Reshaping a minibinder against Bcl-2-like protein 15

The starting design is an 88-residue helical minibinder that rests its second and third helices against a mostly helical patch of its target, Bcl-2-like protein 15 from Apodinae. All structures and binding effects here come from computation, not laboratory measurement.

Target: MTTFEKQTECVVEALFSDLFSEDETQCRSLETDCGGPAQAASEPPPAFDPVLVASRLRRMGDQCNLDFERVSSKDLAEVLEGKMEKFEAAVGSLSSTWSAQNPEMAYEIAFLSVSVKLIMHVAKKIPAMVHPHQLIQVINGNPQVRSYIEARGGWENLEN

Starting binder: QNLSKKEKIERLSDNITRAKRYLEILEARLAAGESSISAEDLSILKEMRSEVAIQAIEAIFVYDDDSPERDEVIDAFSDLYARIEALQ

In silico complex, binder last:
Amino acid sequence: MTTFEKQTECVVEALFSDLFSEDETQCRSLETDCGGPAQAASEPPPAFDPVLVASRLRRMGDQCNLDFERVSSKDLAEVLEGKMEKFEAAVGSLSSTWSAQNPEMAYEIAFLSVSVKLIMHVAKKIPAMVHPHQLIQVINGNPQVRSYIEARGGWENLEN
Amino acid sequence: QNLSKKEKIERLSDNITRAKRYLEILEARLAAGESSISAEDLSILKEMRSEVAIQAIEAIFVYDDDSPERDEVIDAFSDLYARIEALQ
Repeated sequence: MTTFEKQTECVVEALFSDLFSEDETQCRSLETDCGGPAQAASEPPPAFDPVLVASRLRRMGDQCNLDFERVSSKDLAEVLEGKMEKFEAAVGSLSSTWSAQNPEMAYEIAFLSVSVKLIMHVAKKIPAMVHPHQLIQVINGNPQVRSYIEARGGWENLEN
Repeated sequence: QNLSKKEKIERLSDNITRAKRYLEILEARLAAGESSISAEDLSILKEMRSEVAIQAIEAIFVYDDDSPERDEVIDAFSDLYARIEALQ
């Protein structure tokens, strides 16, 4: 139970770190694995890599081509200010639209894509309105998304 | 409303300024030794923040423009938001 929710937190925090970082030249593989002390080299890689999962979410959001002009500005402001009932309704409506435009895509993937796209777009335009808890609450508060991810072997197996 | 993009930015900037002046009064009271902000003052700040948030969506979020005017307003908005959160 708490494992999935804790993993969601790690993934979302990694996503936000990436969104607000300018480290495009970062090279993890040499500093985290090769140059470490002997104990780091003897351990198996972790099964769950939140940075990798966050990059998959970012790609899913980048591929989402929704038009936010059709959503009420008041409704979007309330969503971003954390009014949970508005958040679920607005994201769900946008997700249904995106899913209808992409009938081969599972609804749960559409929901994730729309949620990430909204957050990424706000982060680009008005970064003060985004917080990791918004996306964490949306994902962990959606039992359909949780069940979908768990049935496929967890966050580490997320694909587009 | 049929406000232009420029008029929306000006309205947003004006309302950020108004909210900051009220916030500065409350911050000064805390610095002078008040123990906390009253519930009424917090409610007024939250209403100002909500109005500014709506206007930011209308003026900035839905448009794909870059300009020095937008950058200045975005910075002012971010400062306002962070300082209100610090009081709550």

On the binder's second helix, Phe61 lies against the target's Phe68, Leu76, His121 and Val122, with Ile54, Ile57, Glu58 and Ile60 also making contact. From the third helix, Phe77 meets the target's Ile126, Ala128 and Met129. The binder's Arg49 and Tyr81 bond to the target's Glu81, and its Tyr63 and Asp64 to the target's Lys125.

Each variant is built from and compared with the current lead, initially this design. Changes are always to the binder.

Q: Judge the variant with isoleucine in place of Ala53, leucine in place of Glu58 and isoleucine in place of Tyr81: does binding drop?

A: Yes, it is predicted to drop sharply. No reliable bound structure emerges. Isoleucine cannot keep Tyr81's hydrogen bond to the target's Glu81, which may matter, but the three changes cannot be separated.

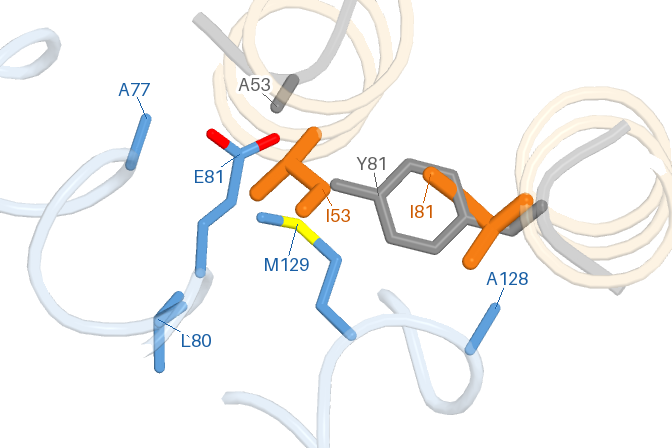
Isoleucines in place of Ala53 and Tyr81, overlaid on the earlier pose near the target's Glu81 and Met129, with old side chains gray, new ones orange and target residues blue. Each close-up shows one of several predicted models, with close polar atoms joined by dashes; a bond that most other predictions lack is treated as absent in the text.

Q: With lysine in place of Phe61 and valine in place of Ser78, is the binder stronger or weaker?

A: Weaker, by prediction. Its placement is uncertain. Ser78 only grazes the target, whereas Phe61 occupies a largely hydrophobic pocket, so putting a charge there is the likelier cost.

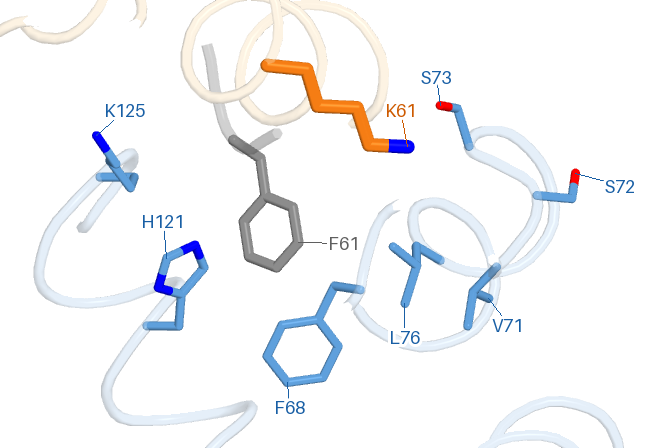
Lysine in place of Phe61, overlaid on the earlier pose near the target's Phe68, Leu76 and His121.

Q: Suppose the binder has alanine in place of Ile54, glutamate in place of Phe61 and leucine in place of Ile74. What happens to binding?

A: It is expected to weaken. Again no dependable pose appears. A negative charge probably suits the Phe61 pocket no better than a positive one, and alanine offers less surface to the target's Lys74 and Ala77.

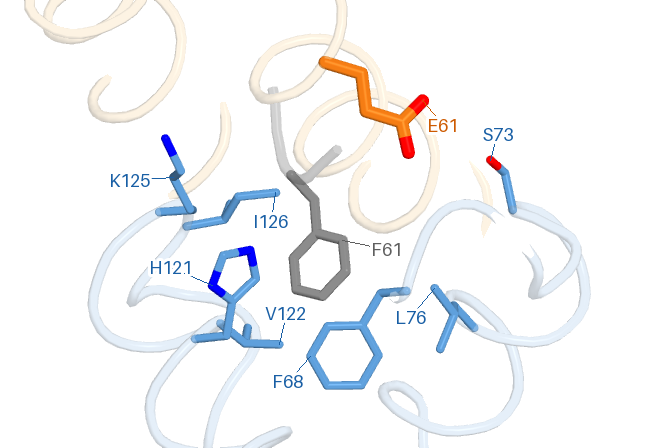
Glutamate in place of Phe61, overlaid on the earlier pose near the target's Phe68, Leu76 and Val122.

Q: Would lysine in place of Ala53 and glutamine in place of Arg70 tighten or loosen the grip?

A: Tighten it greatly, the prediction says, and this becomes the current lead. Ala53 hardly reaches the target, but Lys53 lies along the target's Glu81 and Met129, forming a salt bridge with the former and a hydrogen bond to the latter's backbone. Gln70 hydrogen-bonds to the target's Lys125, where Arg70 has no lasting contact and may be repelled.

The pose shifts too. The binder's Ala56 now meets the target's Ile126 and Met129, Ile57 trades the target's Ser73 and Leu76 for Leu80, and Arg49 loses its salt bridge. Either change, or both, could drive the gain.

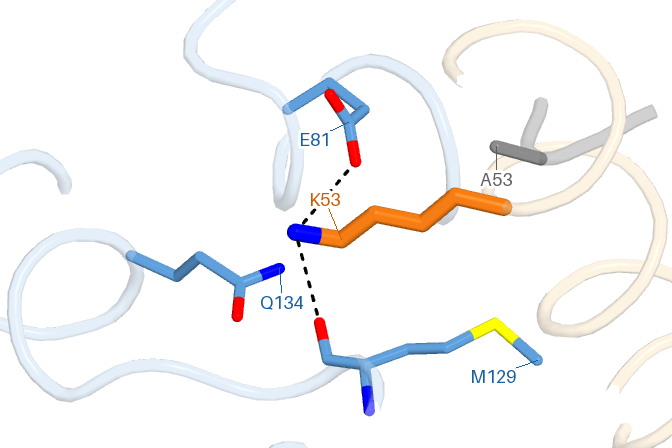
Lysine in place of Ala53 near the target's Glu81 and Met129, with the old binder overlaid on the new pose.

Q: Do glycine in place of Glu58 and tyrosine in place of Val62 help or hurt?

A: They hurt predicted binding badly. Tyr62 reaches further than valine, touching the target's Glu69 and bonding to the backbone of its Val71 and Ser73. However, Gly58 gives up packing on the target's Ser73 and Lys74, and Lys53 loses its backbone bond to the target's Met129. Glycine may also destabilize the helix.

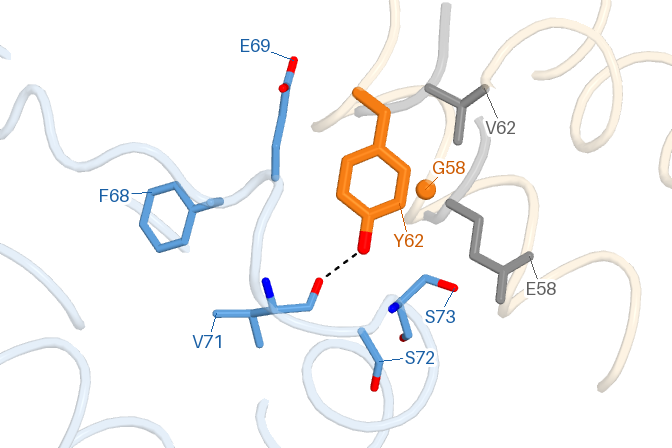
Tyrosine in place of Val62 and glycine in place of Glu58 near the target's Glu69 and Ser73, with the old binder overlaid on the new pose.

Q: Does binding get worse or better with serine in place of Lys8 and tryptophan in place of Ser78?

A: Much worse, as computed. The variant finds no convincing position. Lys8 is away from the interface, while Ser78 skims the target's Ile126 and Met129, where a bulky indole may not fit.

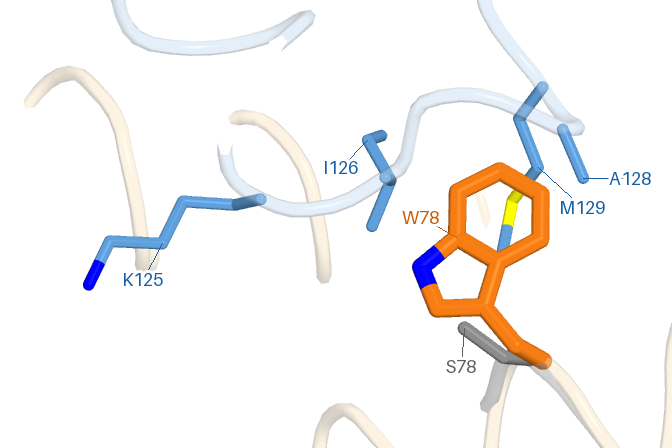
Tryptophan in place of Ser78, overlaid on the earlier pose near the target's Ile126 and Met129.

Q: Judge valine in place of Ile54, arginine in place of Ile60 and leucine in place of Ile74: does binding drop?

A: Yes, the predicted fall is steep. The bound arrangement is unresolved. Ile60 nestles against the target's Val122, Lys125 and Ile126, so arginine plausibly brings charge to a greasy spot that already borders a positive residue.

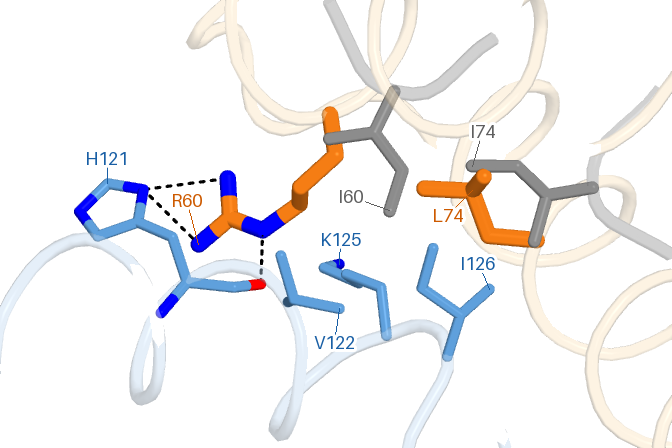
Arginine in place of Ile60 and leucine in place of Ile74 near the target's Val122, Lys125 and Ile126.

Q: Is the binder stronger or weaker with arginine in place of Lys53, valine in place of Ile57 and aspartate in place of Glu58?

A: Far weaker, by prediction. No trustworthy pose results, although each change preserves chemical character. Shape may matter: arginine alters the tip that bonds to the target's Glu81 and Met129, and valine has less reach toward the target's Ala77, Leu80 and Ile126.

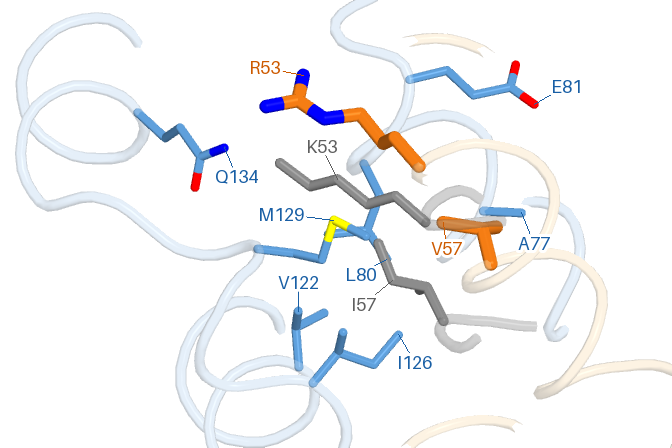
Arginine in place of Lys53 and valine in place of Ile57 near the target's Leu80, Glu81 and Met129.

Q: Suppose the binder has serine in place of Glu58, tyrosine in place of Phe61 and glycine in place of Asp65. What happens?

A: Binding is expected to weaken. Ser58 makes a backbone hydrogen bond with the target's Ser73, and Tyr61 bonds to the backbone of the target's Leu118. Yet the ring loses the target's Ser73, Leu76 and His121, and Gly65 forfeits a salt bridge to the target's Lys125. The new bonds apparently do not cover these losses.

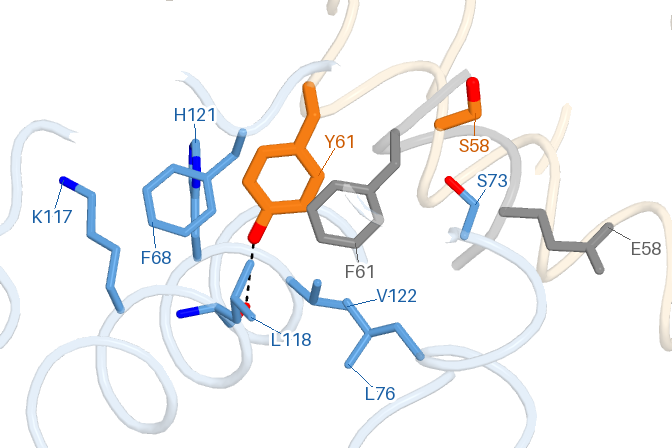
Tyrosine in place of Phe61 and serine in place of Glu58 near the target's Phe68, Ser73 and Leu118.

Q: Would isoleucine in place of Lys8, arginine in place of Glu58 and tyrosine in place of Phe77 tighten or loosen the grip?

A: Loosen it, according to the prediction. Position 8 stays out of contact, and Tyr77 gains packing on the target's Ile126 and Met129. But Arg58 only brushes the target's Ser73, perhaps repelled by its Lys74, and the binder's Lys53 loses its backbone bond to the target's Met129.

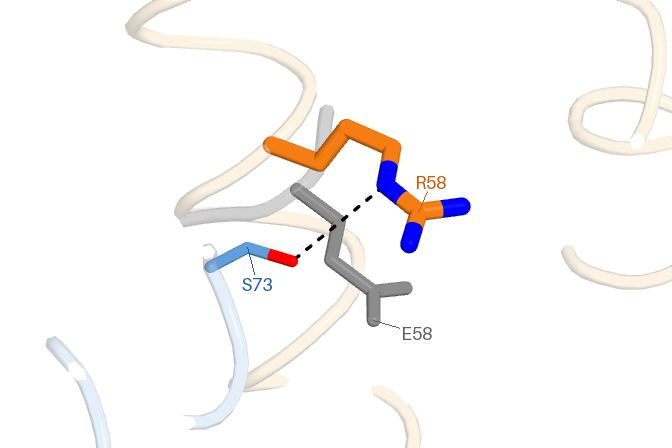
Arginine in place of Glu58 near the target's Ser73, with the old binder overlaid on the new pose.

Q: Do lysine in place of Glu58 and glutamate in place of Phe61 help or hurt?

A: They hurt modelled binding severely. No credible complex emerges. Glutamate again puts charge in the hydrophobic pocket, and Lys58 would face a like charge in the target's Lys74; both may contribute.

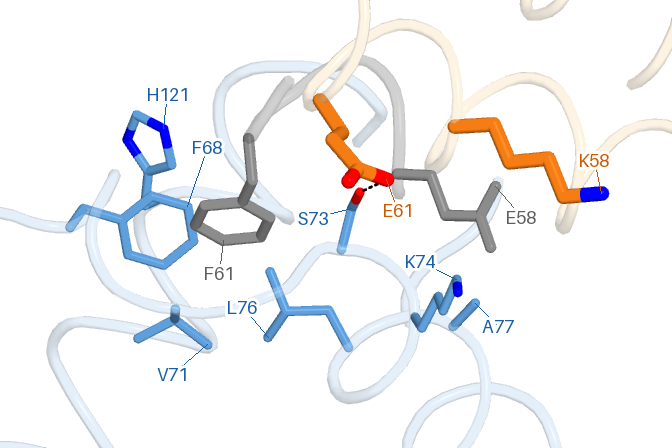
Glutamate in place of Phe61 and lysine in place of Glu58 near the target's Phe68, Lys74 and Leu76.

Q: Does binding get worse or better with arginine in place of Gln70, aspartate in place of Ser78 and leucine in place of Tyr81?

A: Much worse, as computed. The pose is unreliable. Arginine likely sacrifices Gln70's hydrogen bond to the target's Lys125, while the other changes disturb positions beside the target's Met129.

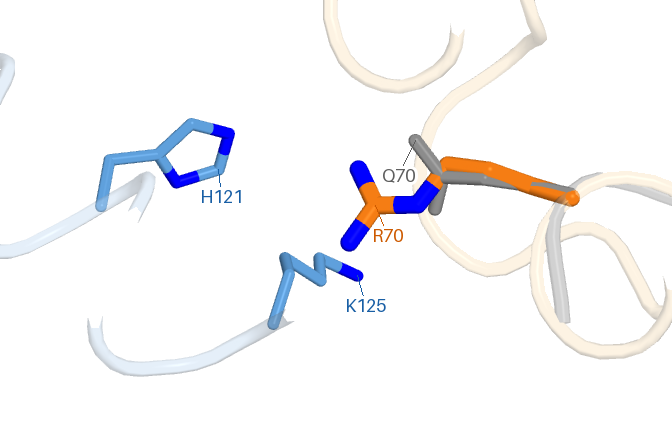
Arginine in place of Gln70, overlaid on the earlier pose near the target's His121 and Lys125.

Q: Judge alanine in place of Val52, phenylalanine in place of Ile54 and leucine in place of Ile74: does binding drop?

A: No, it is predicted to climb, and this becomes the current lead, keeping Lys53 and Gln70. Phe54 retains isoleucine's contacts with the target's Ala77 and Glu81 and adds its Glu78. Leu74 stays on the target's Lys125 and adds its Ile126. Position 52 remains outside the interface.

Broader packing plausibly explains the gain, even though Glu58 lets go of the target's Ser73 and Lys74. Leu74 also appears in two earlier losing variants, so its companions there are the likelier culprits.

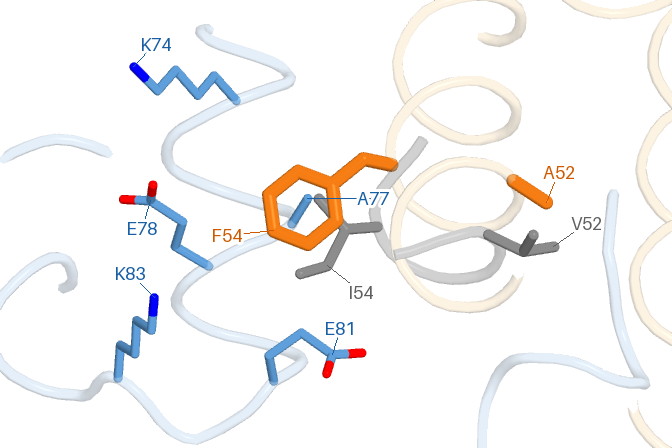
Phenylalanine in place of Ile54 and alanine in place of Val52, with the target's Ala77, Glu78 and Glu81.

Q: Is the binder stronger or weaker with arginine in place of both Leu30 and Ser50, and aspartate in place of Ser78?

A: Weaker, by prediction. Position 30 makes no lasting contact, Arg50 merely grazes the target's Glu78, and Asp78 drifts out of touch. The binder's Asp66 gains a salt bridge to the target's Lys124, but Ala56 loses the target's Ile126 and Met129, and Lys53 loses its backbone bond.

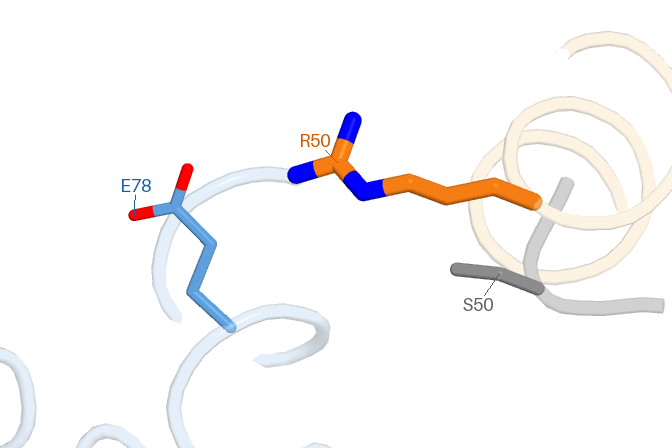
Arginine in place of Ser50 near the target's Glu78.

Q: Suppose the binder has histidine in place of Asn2 and arginine in place of Lys20. What happens to binding?

A: Little change is expected, and the current lead stays. Neither position engages the target before or after.

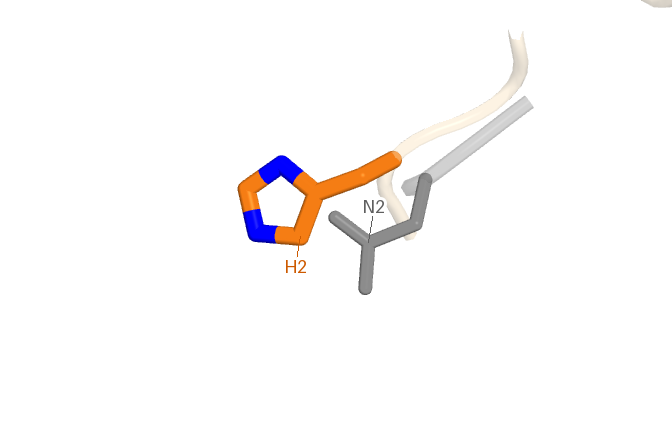
Histidine in place of Asn2, with no target residue near enough to draw.

Q: Would isoleucine in place of Lys53, asparagine in place of Asp66 and arginine in place of Gln70 tighten or loosen the grip?

A: Loosen it greatly, the prediction says. No firm pose is found. Isoleucine cannot bond to the target's Glu81 or Met129 as lysine does. Meanwhile, the target's Lys125 loses its salt-bridge partner Asp66 and probably meets a repelling arginine.

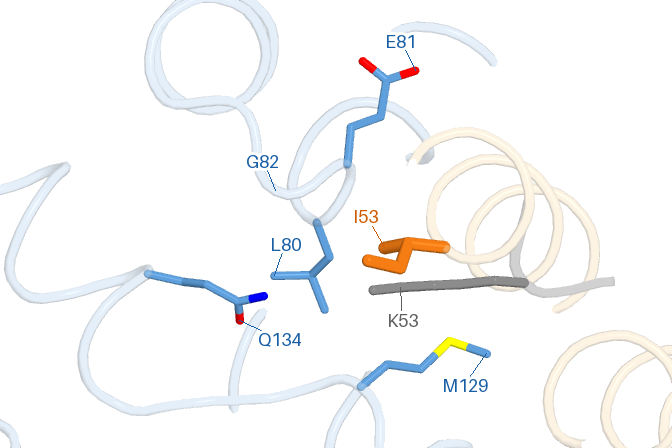
Isoleucine in place of Lys53 near the target's Glu81 and Met129.

Q: Do arginine in place of Ser50 and aspartate in place of Ser78, with Leu30 retained, help or hurt?

A: They hurt predicted binding badly. Arg50 just brushes the target's Glu81, Asp78 skims its Ile126 and Ala128, and the binder's Ala56 loses the target's Met129. Charge may be unwelcome beside this nonpolar patch, but the contacts do not explain why the loss exceeds that seen with Arg30 included.

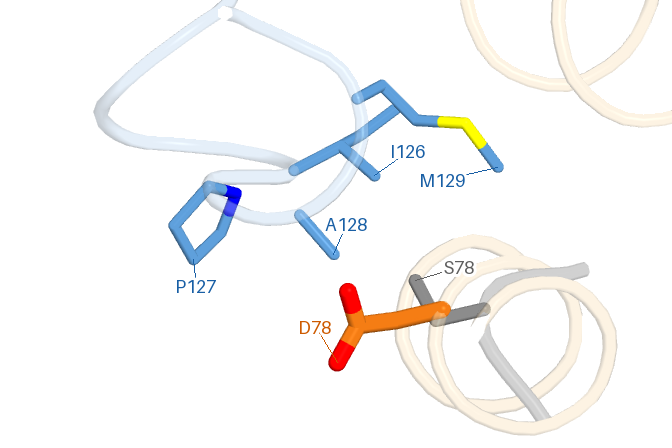
Aspartate in place of Ser78 near the target's Ile126, Ala128 and Met129.

Q: Does binding get worse or better with glutamate in place of Asp14, isoleucine in place of Phe54 and glycine in place of Asp66?

A: Worse, as computed. Position 14 stays clear of the target. Ile54 settles on the target's Ser73 and Lys74, abandoning the ring's contacts with its Ala77, Glu78 and Glu81, and Gly66 loses the salt bridge to the target's Lys125. Either loss could be responsible.

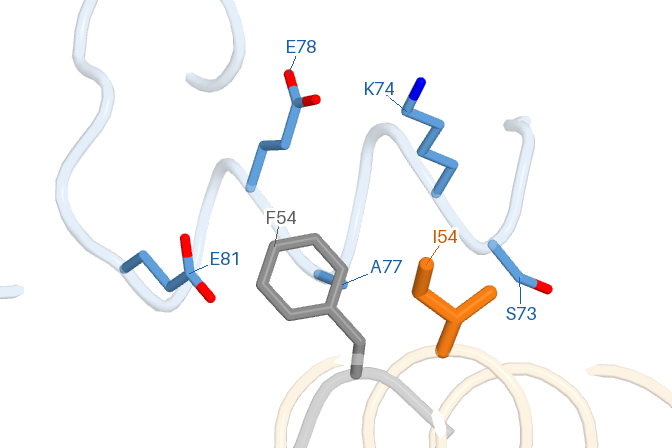
Isoleucine in place of Phe54 near the target's Ser73, Lys74, Ala77 and Glu81.

The best design overall carries Ala52, Lys53, Phe54, Gln70 and Leu74. It is predicted to bind far better than the start, with a confidently modelled interface.

Final binder: QNLSKKEKIERLSDNITRAKRYLEILEARLAAGESSISAEDLSILKEMRSEAKFQAIEAIFVYDDDSPEQDEVLDAFSDLYARIEALQ

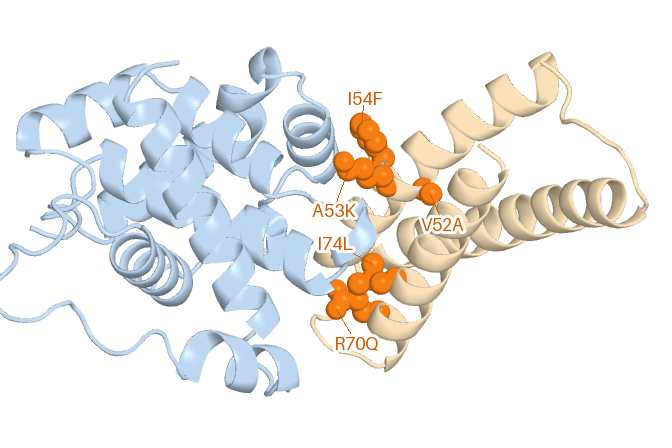
The final complex, with the target pale blue, the binder pale orange and side chains that differ from the start as orange spheres.

What does this target want? The predictions favor a hydrophobic center: binder Phe61 in the pocket around the target's Phe68, Leu76, Leu118 and Val122, supported by Ile57 and Ile60. On one flank, they favor binder Lys53 bridging the target's Glu81 and Met129, with aromatic Phe54 alongside and Ala56 and Tyr81 against that methionine. On the other, they favor surrounding the target's Lys125 with acidic Asp65 and Asp66, polar Gln70 and nonpolar Leu74.

They disfavor charge at binder positions 60 and 61, arginine at 70, replacing Lys53 or Glu58, and bulk or charge at 78. Because changes always arrive in groups, these preferences are inferences, and a new contact is best weighed against those it displaces.